Interviewer: The target is an HTH luxR-type domain-containing protein from Ignavibacteriota, possibly just one domain of it: MLKRITSLSFSLSKSIIKYFRRKKYGRISPQQELSDLEKKILEEISVGKSYHTIADELSITSDDVQKHIRIIYEKLQKKEK

The starting antibody Fv, numbered sequentially along each chain, is: VH: EVKLLESGPGLVQPSQTLSLTCTVSGFSLTDLGVSWVRQPPGKGLEWIAAIYLDGSTDYNSALKSRLSINRDTSKSQVFLKMNSLQTEDTAIYFCTRLLLLFQLDYWGPGTMVTVSS VL: DIQMTQSPPSLSASLGDKVTITCQASQDIDGFLAWYQQKPGKAPRQLIRYASFLALGTPSRFSGSGSGRDFSFSISNVASEDIASYYCLQVYDGMTFGAGTKLEIK

Predicted complex (target, then binder):
Amino acid sequence: MLKRITSLSFSLSKSIIKYFRRKKYGRISPQQELSDLEKKILEEISVGKSYHTIADELSITSDDVQKHIRIIYEKLQKKEK
Amino acid sequence: EVKLLESGPGLVQPSQTLSLTCTVSGFSLTDLGVSWVRQPPGKGLEWIAAIYLDGSTDYNSALKSRLSINRDTSKSQVFLKMNSLQTEDTAIYFCTRLLLLFQLDYWGPGTMVTVSS
Amino acid sequence: DIQMTQSPPSLSASLGDKVTITCQASQDIDGFLAWYQQKPGKAPRQLIRYASFLALGTPSRFSGSGSGRDFSFSISNVASEDIASYYCLQVYDGMTFGAGTKLEIK
Repeated sequence: MLKRITSLSFSLSKSIIKYFRRKKYGRISPQQELSDLEKKILEEISVGKSYHTIADELSITSDDVQKHIRIIYEKLQKKEK
Repeated sequence: EVKLLESGPGLVQPSQTLSLTCTVSGFSLTDLGVSWVRQPPGKGLEWIAAIYLDGSTDYNSALKSRLSINRDTSKSQVFLKMNSLQTEDTAIYFCTRLLLLFQLDYWGPGTMVTVSS
Repeated sequence: DIQMTQSPPSLSASLGDKVTITCQASQDIDGFLAWYQQKPGKAPRQLIRYASFLALGTPSRFSGSGSGRDFSFSISNVASEDIASYYCLQVYDGMTFGAGTKLEIK
């Protein structure tokens, strides 16, 4: 789990940057919409918090943070129609 | 304790190839990437290249044709090569740890490279 | 390629002053901009990421703001240890440093 997330780090970074660009121009499809929890996690990653810090703040495990990050990544990979 | 340390030849001649090594400790190259940044004497910072945790690479477009970045994860080393050196390539060369969203959090002390006849 | 125009190239301040440095991107980079401090003879240190968020260990007298193309970095209550050069870095598409600003204390 942790190794898979770290191995996607470059692709995840590019996808996050694309997400902010699409959001700014109103191009987020319903299938790409992030939940409130997912938006919170993405926001905290964007400011450089560690997964451990995010887990503590949300009262969940670091594994749970990584599972949510994978869900975020998968949503960000979905095509815009 | 995260550390990065650059090593290189110091003095090289124009047209030669620069070879630099970044030795890291306190993290694995399979977990986090490394980037190279240079600074000519008395001038600003210039990003050069990155190698990511999956081994993929990225280069400054102005320098790309002359650059190669590789790694040996078992030795915790990252290698930068730059062909066709010119005097303008004289700089301090830093390696730095590369986080998600391209953040550069830990830096080596840098190594001076002088390109002179 | 994204160009970063940083100004001023140098400035001189008295202890206790507030100083402000700006960076302008050649295109919209959202908030994907960081600020670095480099003290003389030392490696750079990240102070701010994502335009306004302090990196771990950054004193609160440092601040950043902006989004899109226009960004500001400020030091309130300038101290002697703030003698350094300051650089913005965009990370939206590739990585481009601003030209830097040298801060001197009178």

Designer: Every structure and binding outcome here is a computer prediction, not a measurement.

Interviewer: Is predicted binding enhanced by phenylalanine in place of heavy Leu101, with isoleucine in place of light Tyr92?

Designer: No, diminished. Leu101, in CDR-H3, nestles against target Ser13, Ile16, Ile45 and Ser46, and its backbone hydrogen-bonds to Ser13. Tyr92, in CDR-L3, meets target Ile17 and Arg21. The mutant cannot be placed reliably, and either substitution could be responsible.

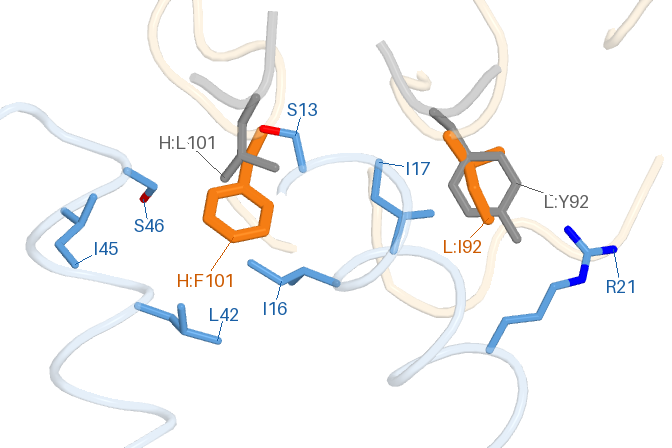
Phenylalanine at heavy 101 and isoleucine at light 92 near target Ser13, Ile17 and Arg21, with old side chains gray, new ones orange and target residues blue. The close-ups each come from a single predicted structure, whose polar contacts are dashed; the discussion ignores those that don't recur across predictions.

Interviewer: Following the same heavy 101 substitution, now with glutamine in place of light Phe53, how does the mutant compare with the parent sequence?

Designer: It is predicted to bind worse, again without a dependable pose. Phe53, in CDR-L2, covers target Val47, a greasy surface that probably suits glutamine poorly. The ring at heavy 101 may also be too bulky.

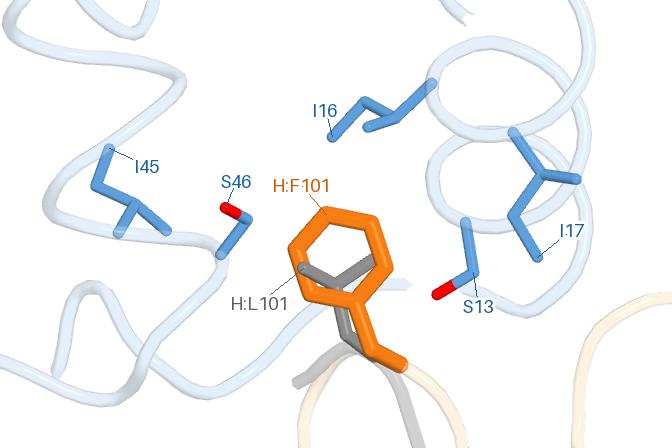
Phenylalanine at heavy 101 with target Ser13, Ile16 and Ile45.

Interviewer: Good or bad for binding: arginine in place of heavy Leu101 and glutamate in place of light Asp30?

Designer: Bad, as modelled, and the pose is uncertain. Asp30, in CDR-L1, only grazes target Phe20 and Arg21, and glutamate keeps its charge. Arginine beside the target's isoleucines is the likelier problem, though it isn't tested alone.

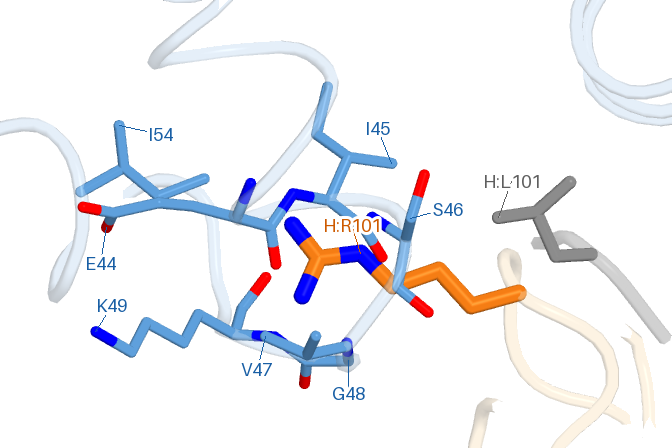
Arginine at heavy 101, laid onto the parent's pose near target Glu44, Ile45 and Ser46.

Interviewer: How would you classify proline in place of heavy Phe102: enhancing, neutral or detrimental?

Designer: Detrimental to predicted affinity. The CDR-H3 ring lies across target Phe10, Ser13 and Ile17. Proline removes that broad surface and constrains the backbone, which may be why no convincing complex emerges.

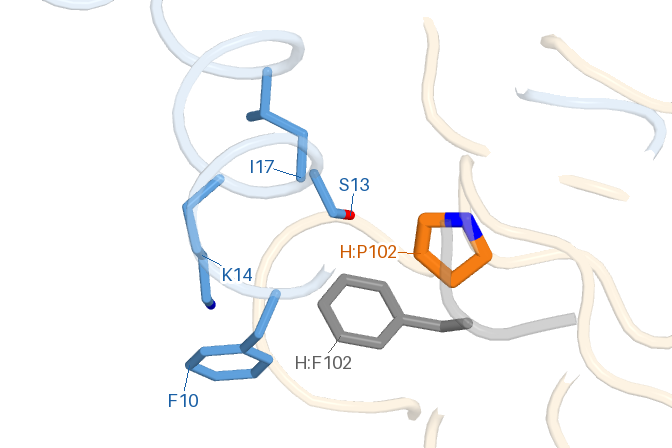
Proline at heavy 102 with target Phe10, Ser13 and Ile17.

Interviewer: Is binding lost with proline in place of light Phe32, phenylalanine in place of light Arg49 and arginine in place of light Tyr50?

Designer: Yes, predicted binding declines, with no trustworthy pose. Phe32 rests on target Ile17 and Phe20, and Tyr50 on Val47. Framework Arg49 touches target Val47 and Gly48 and hydrogen-bonds to the Gly48 backbone. With all three replaced, the cause is unresolved.

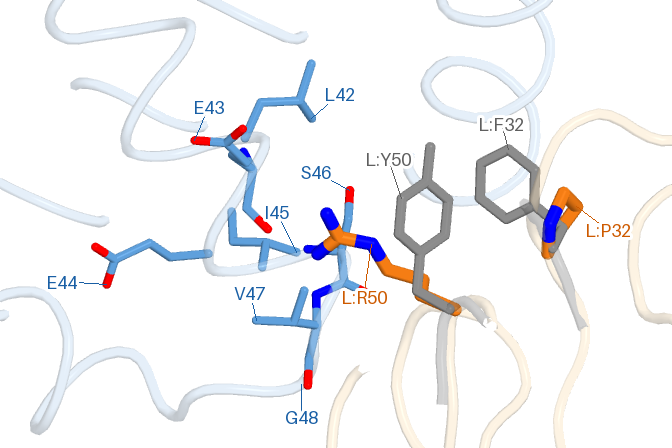
Arginine at light 50 and proline at light 32, laid onto the parent's pose near target Ser46 and Val47.

Interviewer: Does glutamine in place of heavy Tyr52, with tyrosine in place of light Arg49, enhance binding?

Designer: No, it is predicted to diminish it, and the binder's placement is unclear. Glutamine gives up a CDR-H2 ring that meets target Phe10, while tyrosine may not reproduce arginine's hydrogen bond to target Gly48.

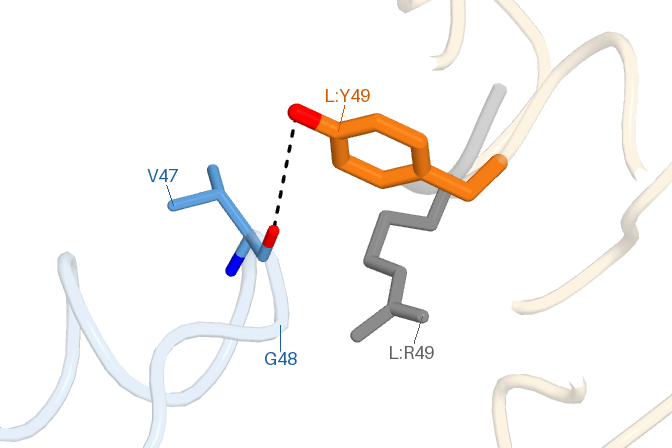
Tyrosine at light 49 with target Val47 and Gly48.

Interviewer: With histidine in place of heavy Tyr52 and lysine in place of heavy Asp54, how does the mutant compare?

Designer: It is expected to bind worse and finds no reliable pose. Histidine offers target Phe10 a smaller, more polar ring. Asp54 only brushes target Ser7, but lysine adds positive charge facing an already basic target. Either could matter.

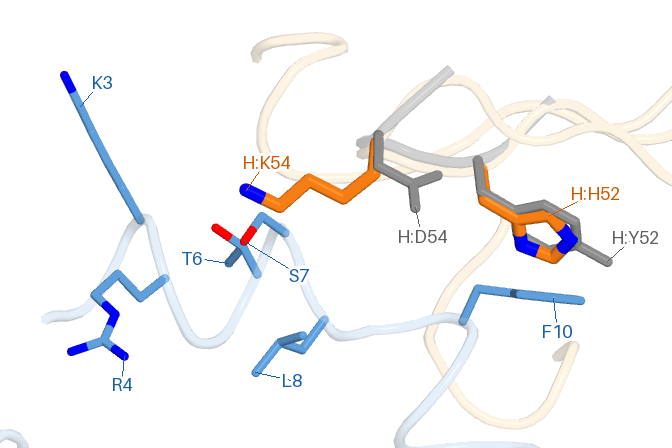
Histidine at heavy 52 and lysine at heavy 54, laid onto the parent's pose near target Arg4, Ser7 and Phe10.

Interviewer: Good or bad: asparagine in place of heavy Ser56 and tryptophan in place of light Asp28?

Designer: Good for predicted binding, so this becomes the parent sequence. Asparagine, in CDR-H2, settles against target Phe10, which serine hardly reaches. Tryptophan, in CDR-L1, trades a salt bridge with target Lys24 for contact with Phe20, Arg21 and Lys24. Arginine and lysine have long hydrocarbon stems that a ring can lie on. The two substitutions share the credit.

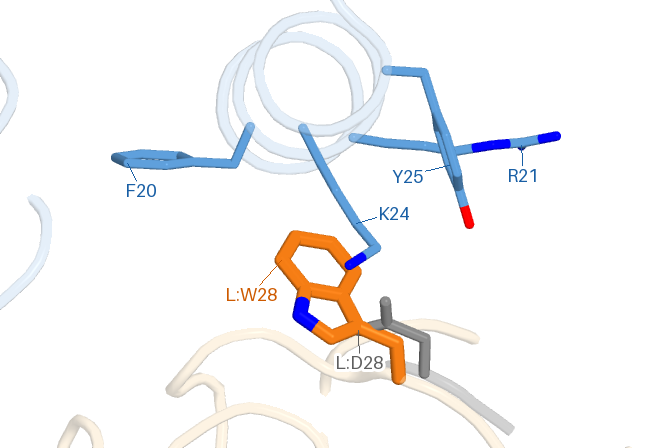
Tryptophan at light 28 with target Phe20, Arg21 and Lys24.

Interviewer: Is proline in place of heavy Leu53 enhancing, neutral or detrimental?

Designer: Strongly enhancing in the prediction, and it is carried forward. The contacts don't explain it. Leucine presses on target Thr6, Ser7 and Ser9, whereas proline just skims Thr6 and Ser9, and light Tyr92 loses target Arg21. Proline may hold CDR-H2 in a favorable shape.

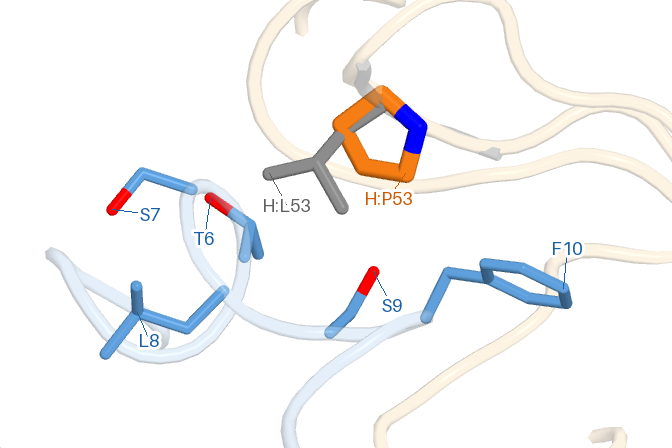
Proline at heavy 53 with target Thr6, Ser7 and Ser9.

Interviewer: Is binding lost with tyrosine in place of heavy Leu32, histidine in place of light Tyr50 and leucine in place of light Met95?

Designer: No, a gain is predicted, and all three join the parent sequence. Histidine keeps tyrosine's contact with target Val47 and adds Ser46, perhaps a good match for a small polar ring. The other two positions make no steady contact before or after, but could contribute indirectly.

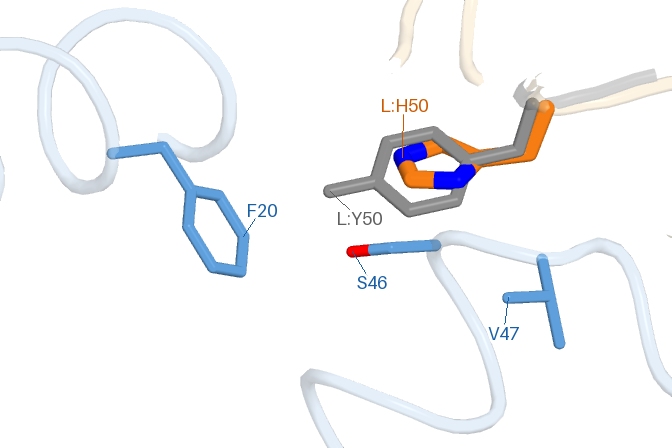
Histidine at light 50 with target Ser46 and Val47.

Interviewer: Is binding enhanced by restoring serine in place of heavy Asn56 and aspartate in place of light Trp28?

Designer: No, the model has it diminished. The salt bridge to target Lys24 returns, and light Tyr92 regains Arg21. But tryptophan's packing on Arg21 and Lys24 goes, and serine scarcely reaches target Phe10. This supports the asparagine and tryptophan as a pair.

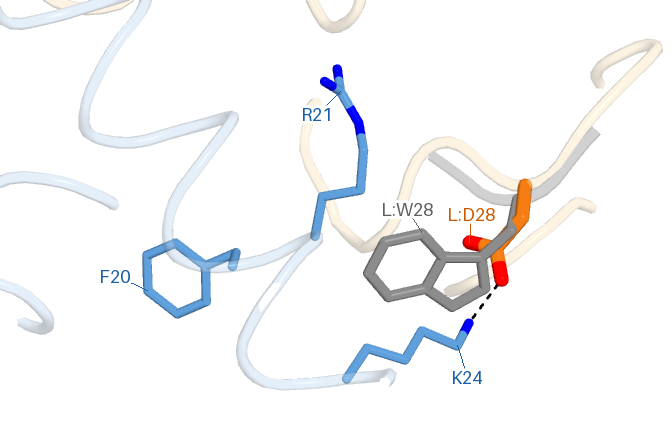
Aspartate at light 28 with target Phe20, Arg21 and Lys24.

Interviewer: Following glutamate in place of heavy Thr30 and proline in place of heavy Leu101, how does the mutant fare?

Designer: It is predicted to bind far worse, with no credible pose. Thr30 lies only at the fringe of target Thr6 and Ser7, while Leu101 now meets Ser13, Ile16, Ile17 and Ser46. Proline shortens that side chain and lacks a backbone NH, possibly breaking the hydrogen bond to Ser13. It is the main suspect, though glutamate isn't cleared.

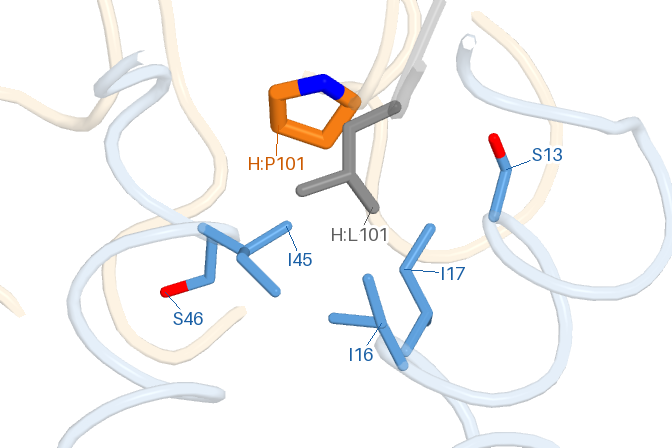
Proline at heavy 101 with target Ser13, Ile16, Ile17 and Ser46.

Interviewer: Good or bad: phenylalanine in place of heavy Asn56 and tyrosine in place of heavy Asp58?

Designer: Bad, by the prediction. Both rings reach target Phe10, tyrosine leaving aspartate's faint contact with Lys14, and heavy Tyr52 and Asp54 pick up target Ser9 and Ser7. However, heavy Asp31 loses its hydrogen bond to target Thr6, and light Arg49 comes off Val47. Crowding Phe10 may shift the whole fit.

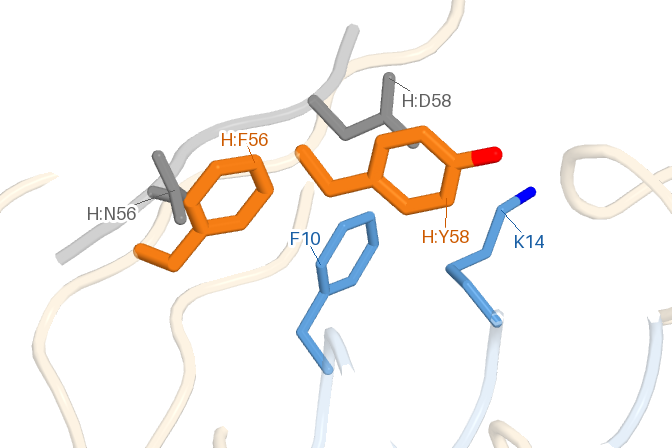
Phenylalanine at heavy 56 and tyrosine at heavy 58 with target Phe10 and Lys14.

Interviewer: How do you classify aspartate in place of heavy Tyr52, with methionine in place of light Phe53?

Designer: Detrimental, as computed. Aspartate keeps contact with target Phe10 and hydrogen-bonds to its backbone, while heavy Ala50, Asp58 and Leu98 close in on it. Methionine touches target Val47 and Lys49, as phenylalanine does. Yet two rings are gone, along with the same heavy Asp31 and light Arg49 contacts, and the additions apparently don't compensate.

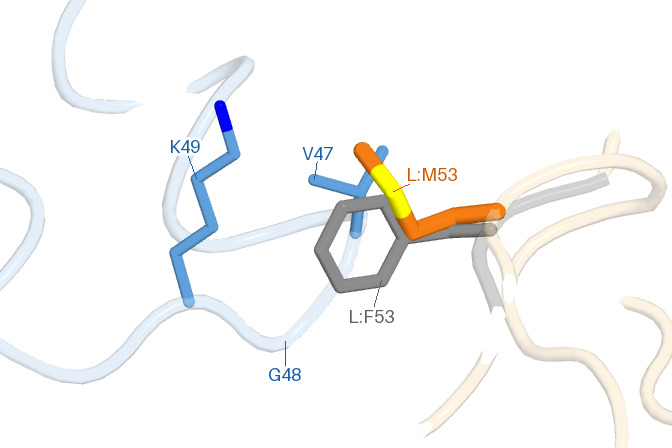
Methionine at light 53 with target Val47, Gly48 and Lys49.

Interviewer: Is binding lost with phenylalanine in place of heavy Leu100 and tyrosine in place of light Phe53?

Designer: Yes, modelled binding declines. Leu100, in CDR-H3, fits among target Ser9, Leu12, Ser13 and Ile45, and the larger ring swaps Ser13 for Ile16. Tyrosine keeps target Val47 but not Lys49. Heavy Asp58 gains a salt bridge to target Lys14 and light Tyr92 regains Arg21, but light Trp28 loses Arg21 and light Arg49 loses Val47. The binder seems to sit differently.

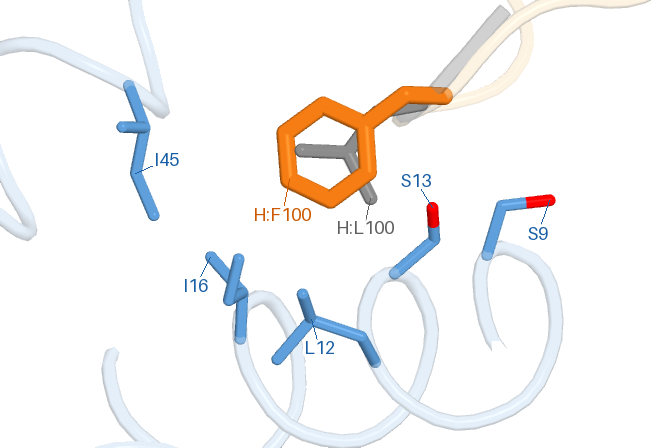
Phenylalanine at heavy 100 with target Ser9, Leu12, Ile16 and Ile45.

Interviewer: Does asparagine in place of light Val91 enhance binding?

Designer: No, predicted binding is diminished. Both side chains merely graze target Ile17. Heavy Leu101 even gains target Ile45, and light His50 a hydrogen bond to the Ser46 backbone, so contacts don't account for the decline. Valine may help support the neighboring loops.

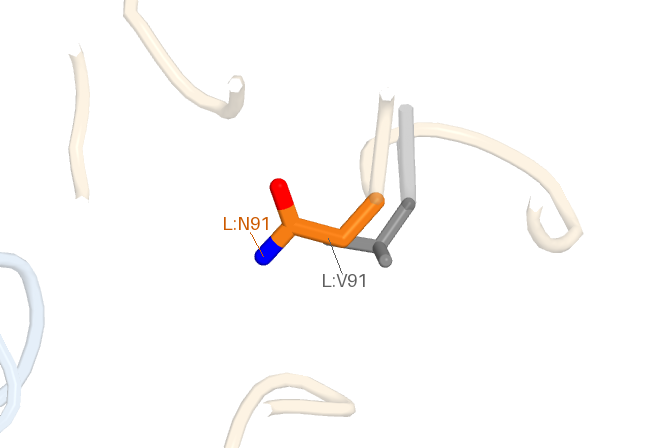
Asparagine at light 91, with no target residue close enough to be drawn.

Interviewer: How does a mutant compare that has, in the heavy chain, asparagine in place of Pro53, glutamate in place of Asp58 and phenylalanine in place of Leu100?

Designer: It is expected to bind worse. Asparagine hydrogen-bonds to the backbone of target Ser7, which proline rests against in this parent. Glutamate reaches target Lys14 for a salt bridge, and phenylalanine trades Ser9 for Ile16. Meanwhile heavy Asp31 loses target Thr6, heavy Leu101 loses Ile17 and light Arg49 loses Val47. The new polar bonds may not repay those losses and proline's rigidity.

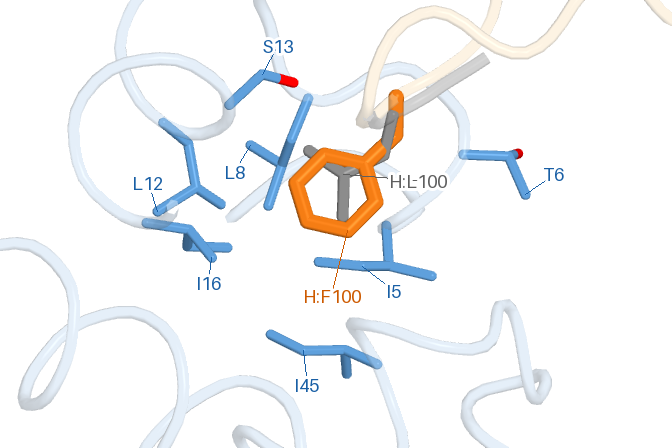
Phenylalanine at heavy 100 with target Leu12, Ser13, Ile16 and Ile45.

Interviewer: Good or bad: proline in place of heavy Tyr52 and phenylalanine in place of light Asp30?

Designer: Bad for computed binding. Proline still touches target Phe10, and phenylalanine spreads over Phe20, Arg21 and Lys24, where aspartate only brushes Phe20. But heavy Asn56 loses target Phe10, heavy Phe102 loses Ile17 and light Trp28 loses Arg21. The new ring may compete with tryptophan, or proline may distort CDR-H2.

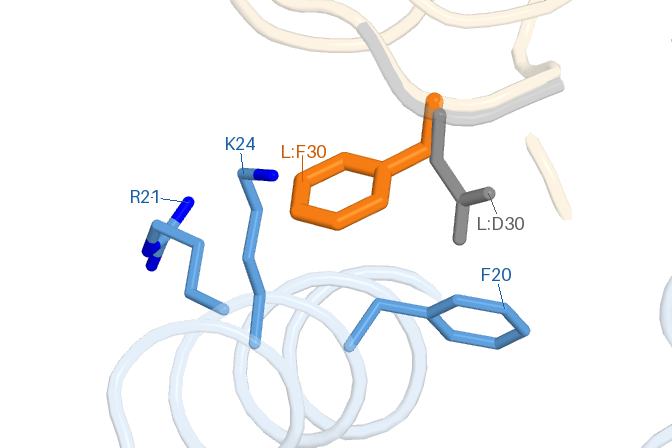
Phenylalanine at light 30 with target Phe20, Arg21 and Lys24.

Interviewer: Which design comes out best?

Designer: The parent sequence carrying heavy Tyr32, Pro53 and Asn56 with light Trp28, His50 and Leu95. It has a confidently modelled interface and is predicted to bind far better than the start: VH: EVKLLESGPGLVQPSQTLSLTCTVSGFSLTDYGVSWVRQPPGKGLEWIAAIYPDGNTDYNSALKSRLSINRDTSKSQVFLKMNSLQTEDTAIYFCTRLLLLFQLDYWGPGTMVTVSS VL: DIQMTQSPPSLSASLGDKVTITCQASQWIDGFLAWYQQKPGKAPRQLIRHASFLALGTPSRFSGSGSGRDFSFSISNVASEDIASYYCLQVYDGLTFGAGTKLEIK

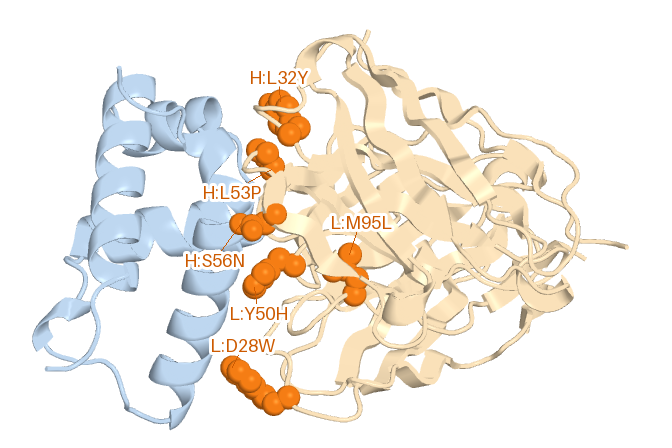
The final complex, with the target pale blue, the binder pale orange and side chains that differ from the start as orange spheres.

Interviewer: What does this target want from a binder?

Designer: The predictions favor a hydrophobic CDR-H3 against the target helix around Ser13, with leucines at heavy 100 and 101, a backbone hydrogen bond from 101 to Ser13, and phenylalanine at 102. They favor heavy Tyr52 and Asn56 on target Phe10, with proline at heavy 53, the one isolated improvement. Heavy Asp31 adds a salt bridge to target Arg4 and a hydrogen bond to Thr6.

On the light chain, they favor rings at 28, 32 and 92 along target Ile17 to Lys24, valine at 91, and Arg49, His50 and Phe53 around target Ser46 to Lys49.

They argue against proline, charge or extra bulk in the CDR-H3 core, replacing heavy Tyr52, and crowding target Phe10, though most of that evidence comes from combined substitutions. Added salt bridges and hydrogen bonds do not appear to repay the disruption of packing already in place.